Target, the teicoplanin resistance associated membrane protein TcaA of Staphylococcus aureus: MKNKLIEFFAGYSLANNAAFNQSDFDFVSSYIKKGSSFYDDVKKRVSKGSLMMISSPQIIDAEKHGDKITATVRLINENGKQVDKEYELEQGSQDRLQLIKTSEK

Starting binder, a nanobody: QVQLVESGGGLVQAGDSLRLSCAASGLQFAKYPMGWFRQAPGREREFVASITYDGTAFYGTDSVKGRFAISRDNAKNTMYLQMNSLKPEDTAVYYCAAEEPNQSGFNKLYWGQGTQVTVSS

The predicted pose of the binder on its target:
Amino acid sequence: MKNKLIEFFAGYSLANNAAFNQSDFDFVSSYIKKGSSFYDDVKKRVSKGSLMMISSPQIIDAEKHGDKITATVRLINENGKQVDKEYELEQGSQDRLQLIKTSEK
Amino acid sequence: QVQLVESGGGLVQAGDSLRLSCAASGLQFAKYPMGWFRQAPGREREFVASITYDGTAFYGTDSVKGRFAISRDNAKNTMYLQMNSLKPEDTAVYYCAAEEPNQSGFNKLYWGQGTQVTVSS
């Protein structure tokens, strides 16, 4: 589970930062479950030019309950500050992971 | 088929510089966000730096202190990592990665085979 999360957040960080830098949500859209509030929030932030950047994601903790995973990720935000964020992911068909929710700790 | 090949690693002394290269083939390089990751023995793979297709760079904690610089040359399908003032704690296998954008419902992250960087004191 932890190695799969490391792989997911590596890809997500590259895709997310491209989406915001280039104002194109489609760079990151496949990482986020369509229909979730986080999908709409990220899409809105990208369209408004509100920065949300991710560098150096480190998985601090993770817990799985059924098809849901809660992960605490330490990262560097757009202001250069280290923060811990909590992410909820859903594991769908073919064990595909998608983000559904995030909050700051 | 996408292939990423790192080069430029080696054994150096603390304070030395190295330039890593990641040569890409089988993809339209200019459209891919790219990054460098590293993995030291017994540790998890960690982010070092990333770069968007237009050259905007993002760095991890050590890279924020100005020792490392990521760049890309889209005409040569190559990404670089300039590593200056190397320290023994920079010893790791360095991997390049490319994230394939705009896949219908699927994400694909490509990795190179890695290049070893060893920094002795």

The site is largely helical, running from TcaA's Lys2 to Tyr31, and is bordered by Arg96 and a loop bearing Met53 to Pro57. The binder's CDR1 lies against target Leu14, Ala18 and Phe27, CDR2 gathers around target Asn21, and CDR3 extends toward target Ser30, Tyr31 and Arg96, with framework residues completing the interface. Both chains are numbered sequentially, and all mutations are in the binder. Every structure and binding effect described here is computed rather than measured.

The first mutant, Q103P/F106P, alters CDR3, where Gln103 has no persistent target contact and Phe106 rests against target Arg96. When introduced into the starting binder, the pair is predicted to improve binding, and this mutant becomes the parent sequence. Pro103 meets target Asp26, Pro106 retains Arg96, and the binder's Gly105 gains a backbone hydrogen bond to target Ser30. The prolines may stiffen the loop in a suitable shape, although their contributions cannot be separated.

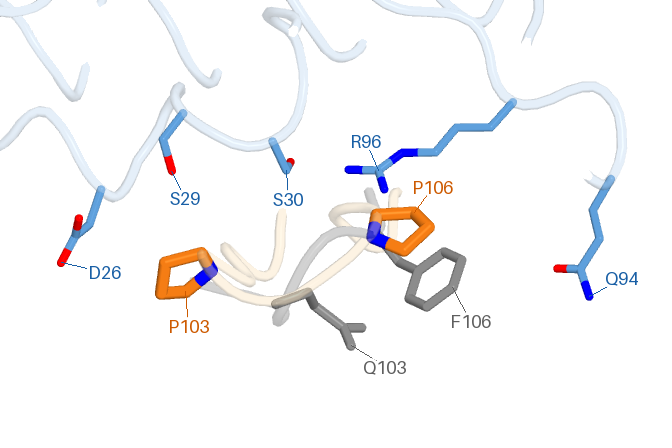
Q103P/F106P near target Asp26, Ser30 and Arg96, with old side chains in gray, new ones in orange and target residues in blue. Here and below, any dashes link polar atoms that lie close in one sampled model; the description keeps to bonds found in a majority of the models.

S50L replaces a CDR2 serine that only grazes target Leu14 and Asn17. The mutation is predicted to weaken binding greatly and is discarded. No reliable bound arrangement emerges, perhaps because leucine needs more room than the target helix leaves.

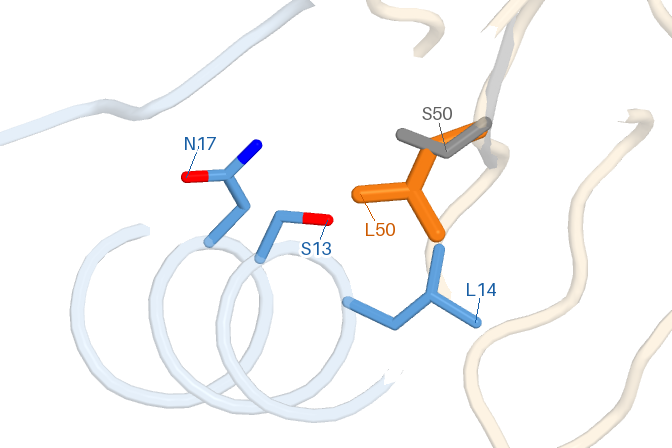
S50L, overlaid on the parent's pose, with target Ser13, Leu14 and Asn17.

In F58V/P101M, CDR2 gives up a phenylalanine lying against target Asn17 and Met53, and CDR3 a proline against target Phe27. The expected result is a loss in affinity, so the parent sequence stands. Met101 keeps Phe27, but Val58 touches target Ser55 instead of the former partners. Although the binder's Glu99 gains a hydrogen bond to the backbone of target Ala15, its Thr52, Asp54 and Thr56 all lose theirs to target Asn21. Removing the aromatic ring may unseat CDR2.

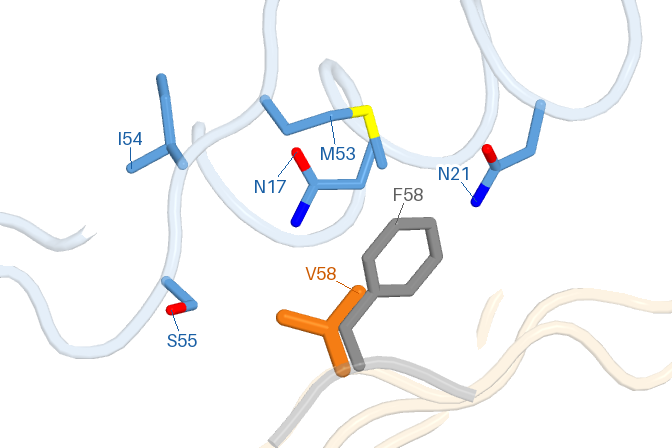
F58V with target Asn17, Asn21, Met53 and Ser55.

Y53R/N107P changes Tyr53, which contacts target Gln22 and Phe27, and Asn107, which hydrogen-bonds to target Ser30 and the Phe27 backbone while touching Tyr31. Applied to the parent sequence, the pair is predicted to favor binding and is carried forward. Arg53 keeps the tyrosine's partners, while Pro107 keeps only Tyr31. Elsewhere in the binder, Phe37 and Ser50 settle against target Leu14, Asn102 replaces Gly105 in backbone bonding to target Ser30, and Asp54 loses its bond to target Asn21. Closer packing may outweigh the lost hydrogen bonds.

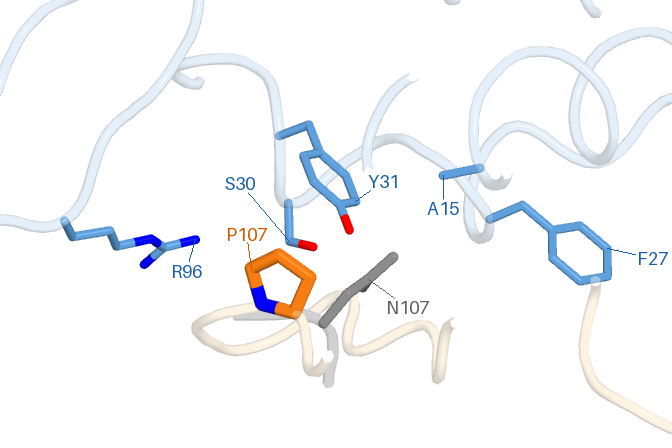
N107P with target Phe27, Ser30 and Tyr31.

A97V/L109Y enlarges both ends of CDR3, where Ala97 brushes target Leu14 and Leu109 covers target Glu7, Ala10 and Gly11. The mutant is modelled as a much weaker binder and is set aside. Its placement is uncertain, but alanine and glycine let a partner approach a helix closely, so either added bulk could obstruct the fit.

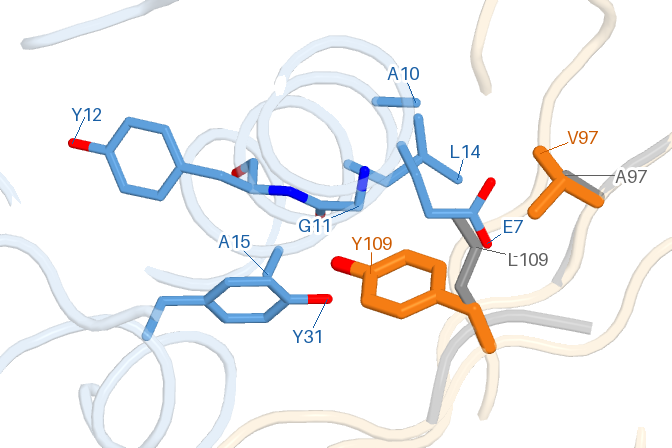
A97V/L109Y, overlaid on the parent's pose, with target Glu7, Ala10, Gly11 and Leu14.

R53E/F58H reverses the charge beside target Gln22 and Phe27 and replaces the ring resting on target Asn17 and Met53. Together the mutations are predicted to impair binding severely, and neither is kept. No dependable complex is obtained. Histidine is a more polar partner for methionine, and glutamate adds negative charge beside the binder's Asp54, so either could be responsible.

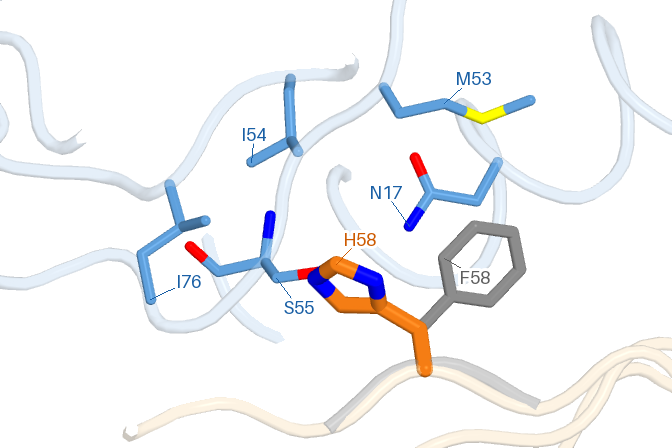
F58H, overlaid on the parent's pose, with target Asn17 and Met53.

P106E/P107S removes the prolines contacting target Arg96 and Tyr31. Binding is predicted to be essentially unchanged, and the parent sequence is retained. Both contacts survive, though Glu106 forms no salt bridge with the arginine. Ser107 hydrogen-bonds to target Ser30 and the binder's Asp54 regains target Asn21, while its Asn102 loses Ser30 and its Leu109 loses target Glu7. These exchanges appear to balance, so proline is not indispensable at either position.

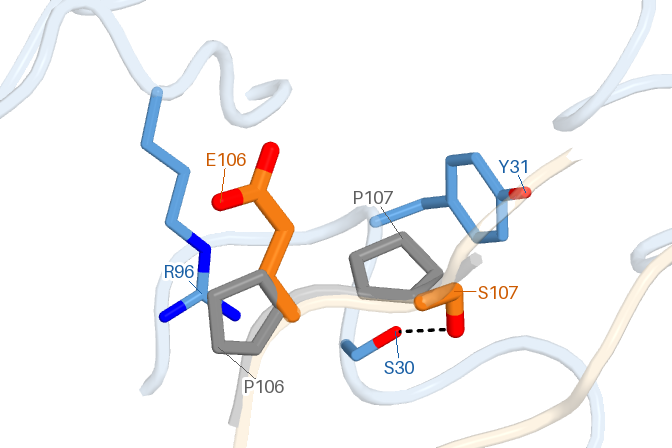
P106E/P107S with target Ser30, Tyr31 and Arg96.

P33L alters the CDR1 proline nestled against target Leu14, Ala18 and Phe27. The calculations point to lower affinity, and the proline stays. Leucine reaches the same residues, but the binder loses Thr52's hydrogen bond to target Asn21, Phe47's contact with target Pro57 and Glu99's with target Ala15. The larger side chain probably displaces the surrounding surface.

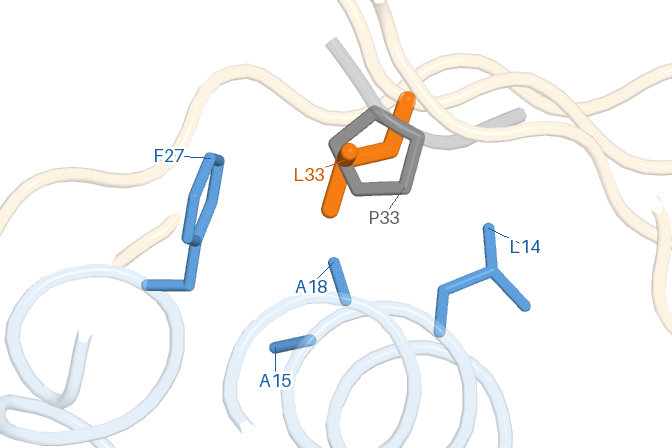
P33L with target Leu14, Ala15, Ala18 and Phe27.

D54Q/F58W lengthens an aspartate now only marginally touching target Asn21 and expands the ring against target Asn17 and Met53. The pair is predicted to disfavor binding strongly and is dropped. Without a credible bound structure the cause is unresolved, though tryptophan may be too large for the space phenylalanine occupies.

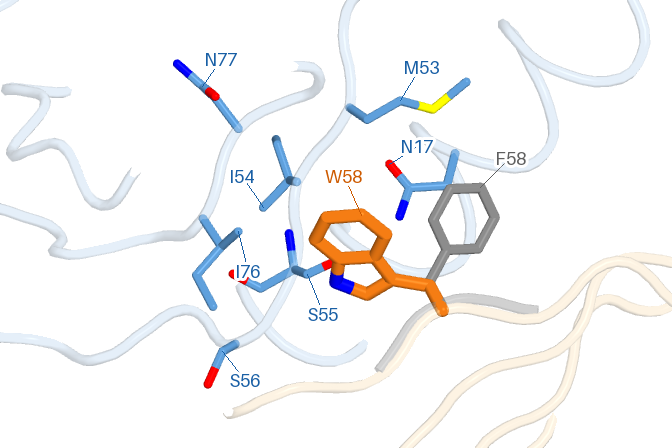
F58W, overlaid on the parent's pose, with target Asn17, Met53 and Ser55.

P101A/N102S replaces the CDR3 proline on target Phe27 and the asparagine that makes a backbone hydrogen bond to target Ser30. The mutant is modelled as about as good a binder as the parent sequence, which remains in place. Ala101 still meets Phe27, Ser102 only skims Ser30, and the binder's Pro103 leaves target Asp26. The lost contacts seem to contribute little.

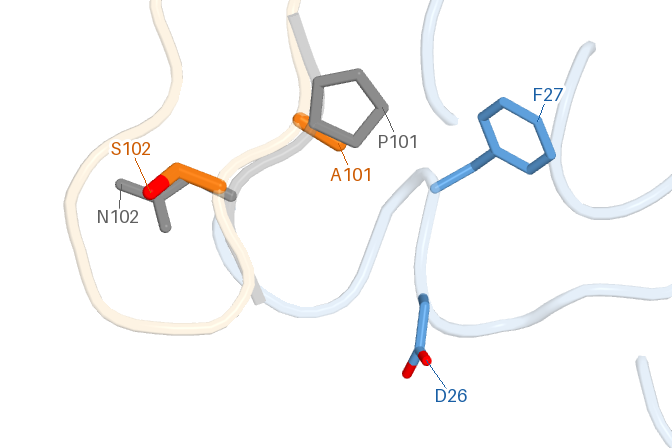
P101A/N102S with target Asp26 and Phe27.

T56N/P107D exchanges a threonine that touches and hydrogen-bonds to target Asn21, along with the proline on target Tyr31. The pair is expected to impair binding sharply and is not adopted. No trustworthy binding geometry is found. Asparagine may fit poorly beside Asn21, or aspartate may bury a charge where the neutral asparagine, proline and serine have all been accommodated.

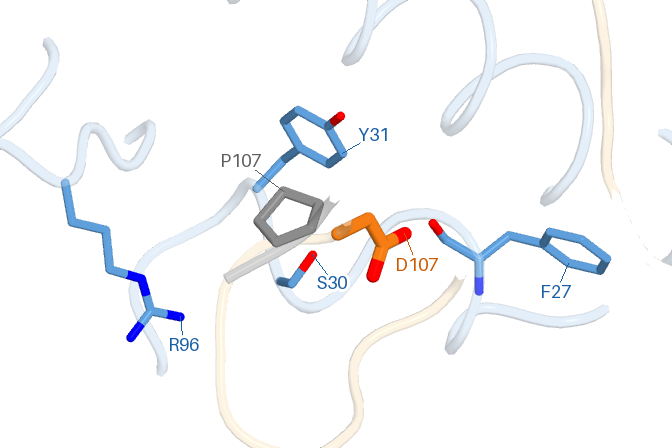
P107D with target Phe27, Ser30, Tyr31 and Arg96.

R53Q acts alone on the arginine lying against target Gln22 and Phe27. It is predicted to strengthen binding and enters the parent sequence. Gln53 gives up Phe27 but hydrogen-bonds to Gln22, while the binder's Asp54 touches Gln22 and recovers its bond to target Asn21. The shorter, neutral amide appears to suit this polar patch, enough to offset the binder's Pro33 leaving Phe27 and its Leu109 leaving target Glu7.

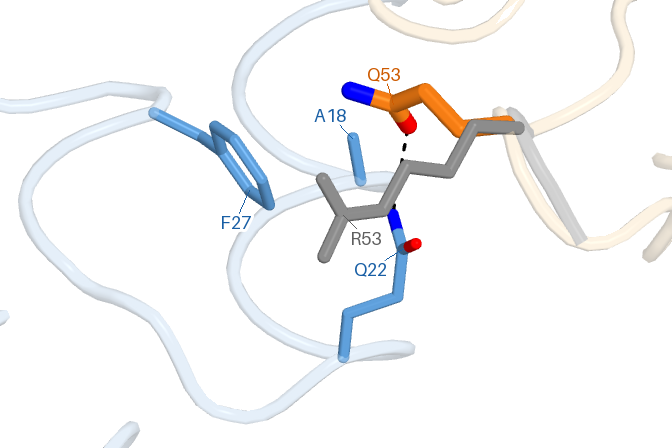
R53Q with target Ala18, Gln22 and Phe27.

Y59D substitutes a CDR2 tyrosine that scarcely reaches target Ser55. There is probably no real difference in computed affinity, and the tyrosine is kept. Aspartate is equally peripheral, which would explain why so large a chemical change matters so little.

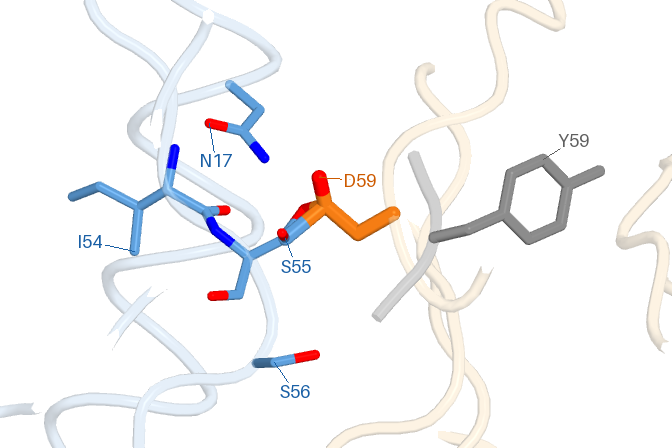
Y59D with target Asn17, Ser55 and Ser56.

A97P/P103R places proline at the alanine bordering target Leu14 and arginine at the proline contacting target Asp26. The combination is predicted to disfavor binding markedly and is rejected. Pro97 remains marginal, and Arg103 finds no stable partner, despite the aspartate's opposite charge. The binder also loses hydrogen bonds from Gln53 to target Gln22 and Asp54 to target Asn21, and Glu99's contact with target Gly11. Relocating a proline may reshape CDR3 and shift the whole binder.

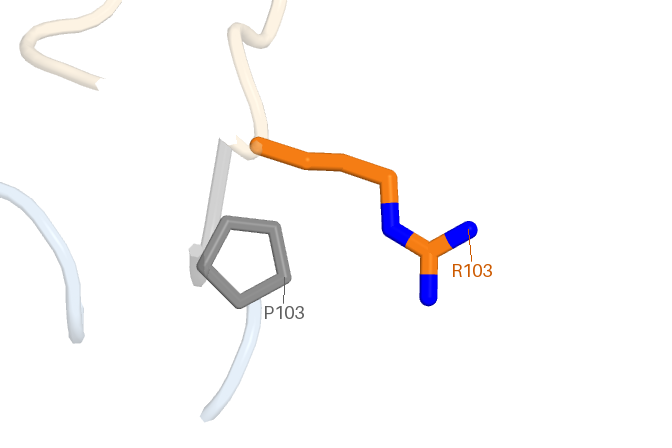
P103R, with the parent overlaid on the mutant's pose and no target residue near enough to be drawn.

M34L/T52Y changes Met34, in slight contact with target Leu14, and Thr52, which touches target Ala18 and Asn21 and hydrogen-bonds to the latter. The mutant is modelled as a far weaker binder, leaving the parent sequence unchanged. Leu34 stays marginal, whereas Tyr52 spreads onto target Leu14 and Asn17 and bonds to Asn17 instead of Asn21. The binder's Gln53 and Thr56 lose their hydrogen bonds, and its Asp54 leaves target Gln22. The tyrosine plausibly gains its contacts at its neighbors' expense, though it is not tested alone.

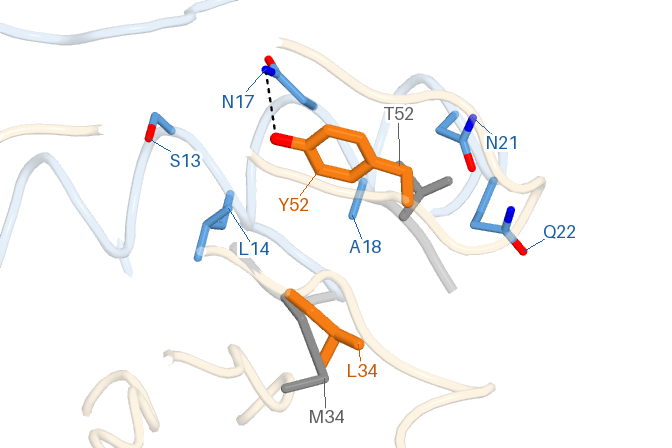
M34L/T52Y with target Leu14, Asn17, Ala18, Asn21 and Gln22.

P101L revisits the proline against target Phe27. It has no appreciable predicted effect on binding and is not carried forward. Leucine keeps Phe27 and takes over target Ala15 from the binder's Glu99, while the binder's Gln53 loses its packing against target Gln22. Tolerance of both alanine and leucine here suggests that the predicted loss with F58V/P101M arises mainly from the valine.

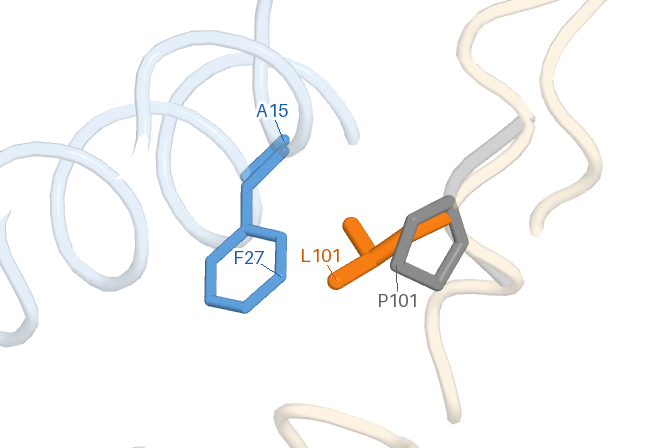
P101L with target Ala15 and Phe27.

F58L/N102T replaces the phenylalanine on target Asn17 and Met53 and the asparagine with a backbone bond to target Ser30. The pair is predicted to weaken binding substantially and is discarded. The complex cannot be modelled with confidence. Because serine is tolerated at binder position 102, the missing ring is the likelier cause, although threonine's branching could also interfere.

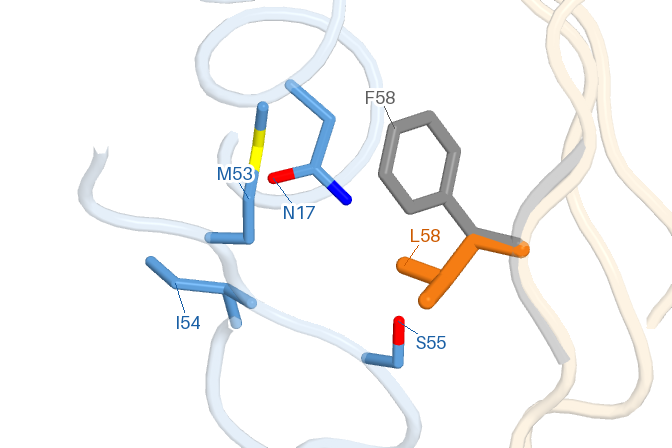
F58L, overlaid on the parent's pose, with target Asn17, Met53 and Ser55.

The best design overall carries Y53Q/Q103P/F106P/N107P. It has a confidently modelled interface and is predicted to bind far better than the starting nanobody.

Final sequence: QVQLVESGGGLVQAGDSLRLSCAASGLQFAKYPMGWFRQAPGREREFVASITQDGTAFYGTDSVKGRFAISRDNAKNTMYLQMNSLKPEDTAVYYCAAEEPNPSGPPKLYWGQGTQVTVSS

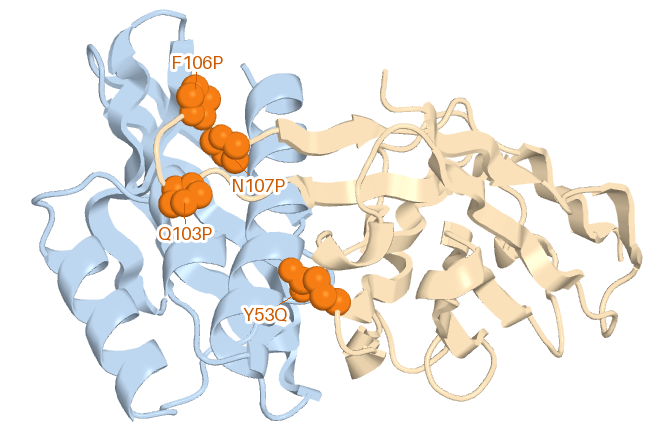
The final complex, with the target in pale blue, the binder in pale orange and side chains that differ from the start as orange spheres.

Taken together, the predictions favor a binder that fits closely against TcaA's helices. Compact side chains at Pro33 and Ser50 suit target Leu14, and polar groups at Thr52, Gln53, Asp54 and Thr56 suit target Asn21 and Gln22. Phe58 appears to be the preferred partner for target Asn17 and Met53, since every mutant replacing it has lower predicted affinity, though each carries a second mutation. The binder's Glu44, Phe47, Glu99 and Trp111 engage target Lys2, Ser55 to Pro57, Tyr31 and Glu7, respectively, but are never varied.

In CDR3, the predictions favor a proline-rich loop along target Asp26, Tyr31 and Arg96, with some latitude at binder positions 101, 102, 106 and 107, as at position 59 in CDR2. They disfavor added bulk at positions 33 and 50, and possibly at 52, 97 and 109. Above all, they caution against substitutions that disturb CDR2's hydrogen bonding to target Asn21 and Gln22, even when the new side chain makes more contacts of its own.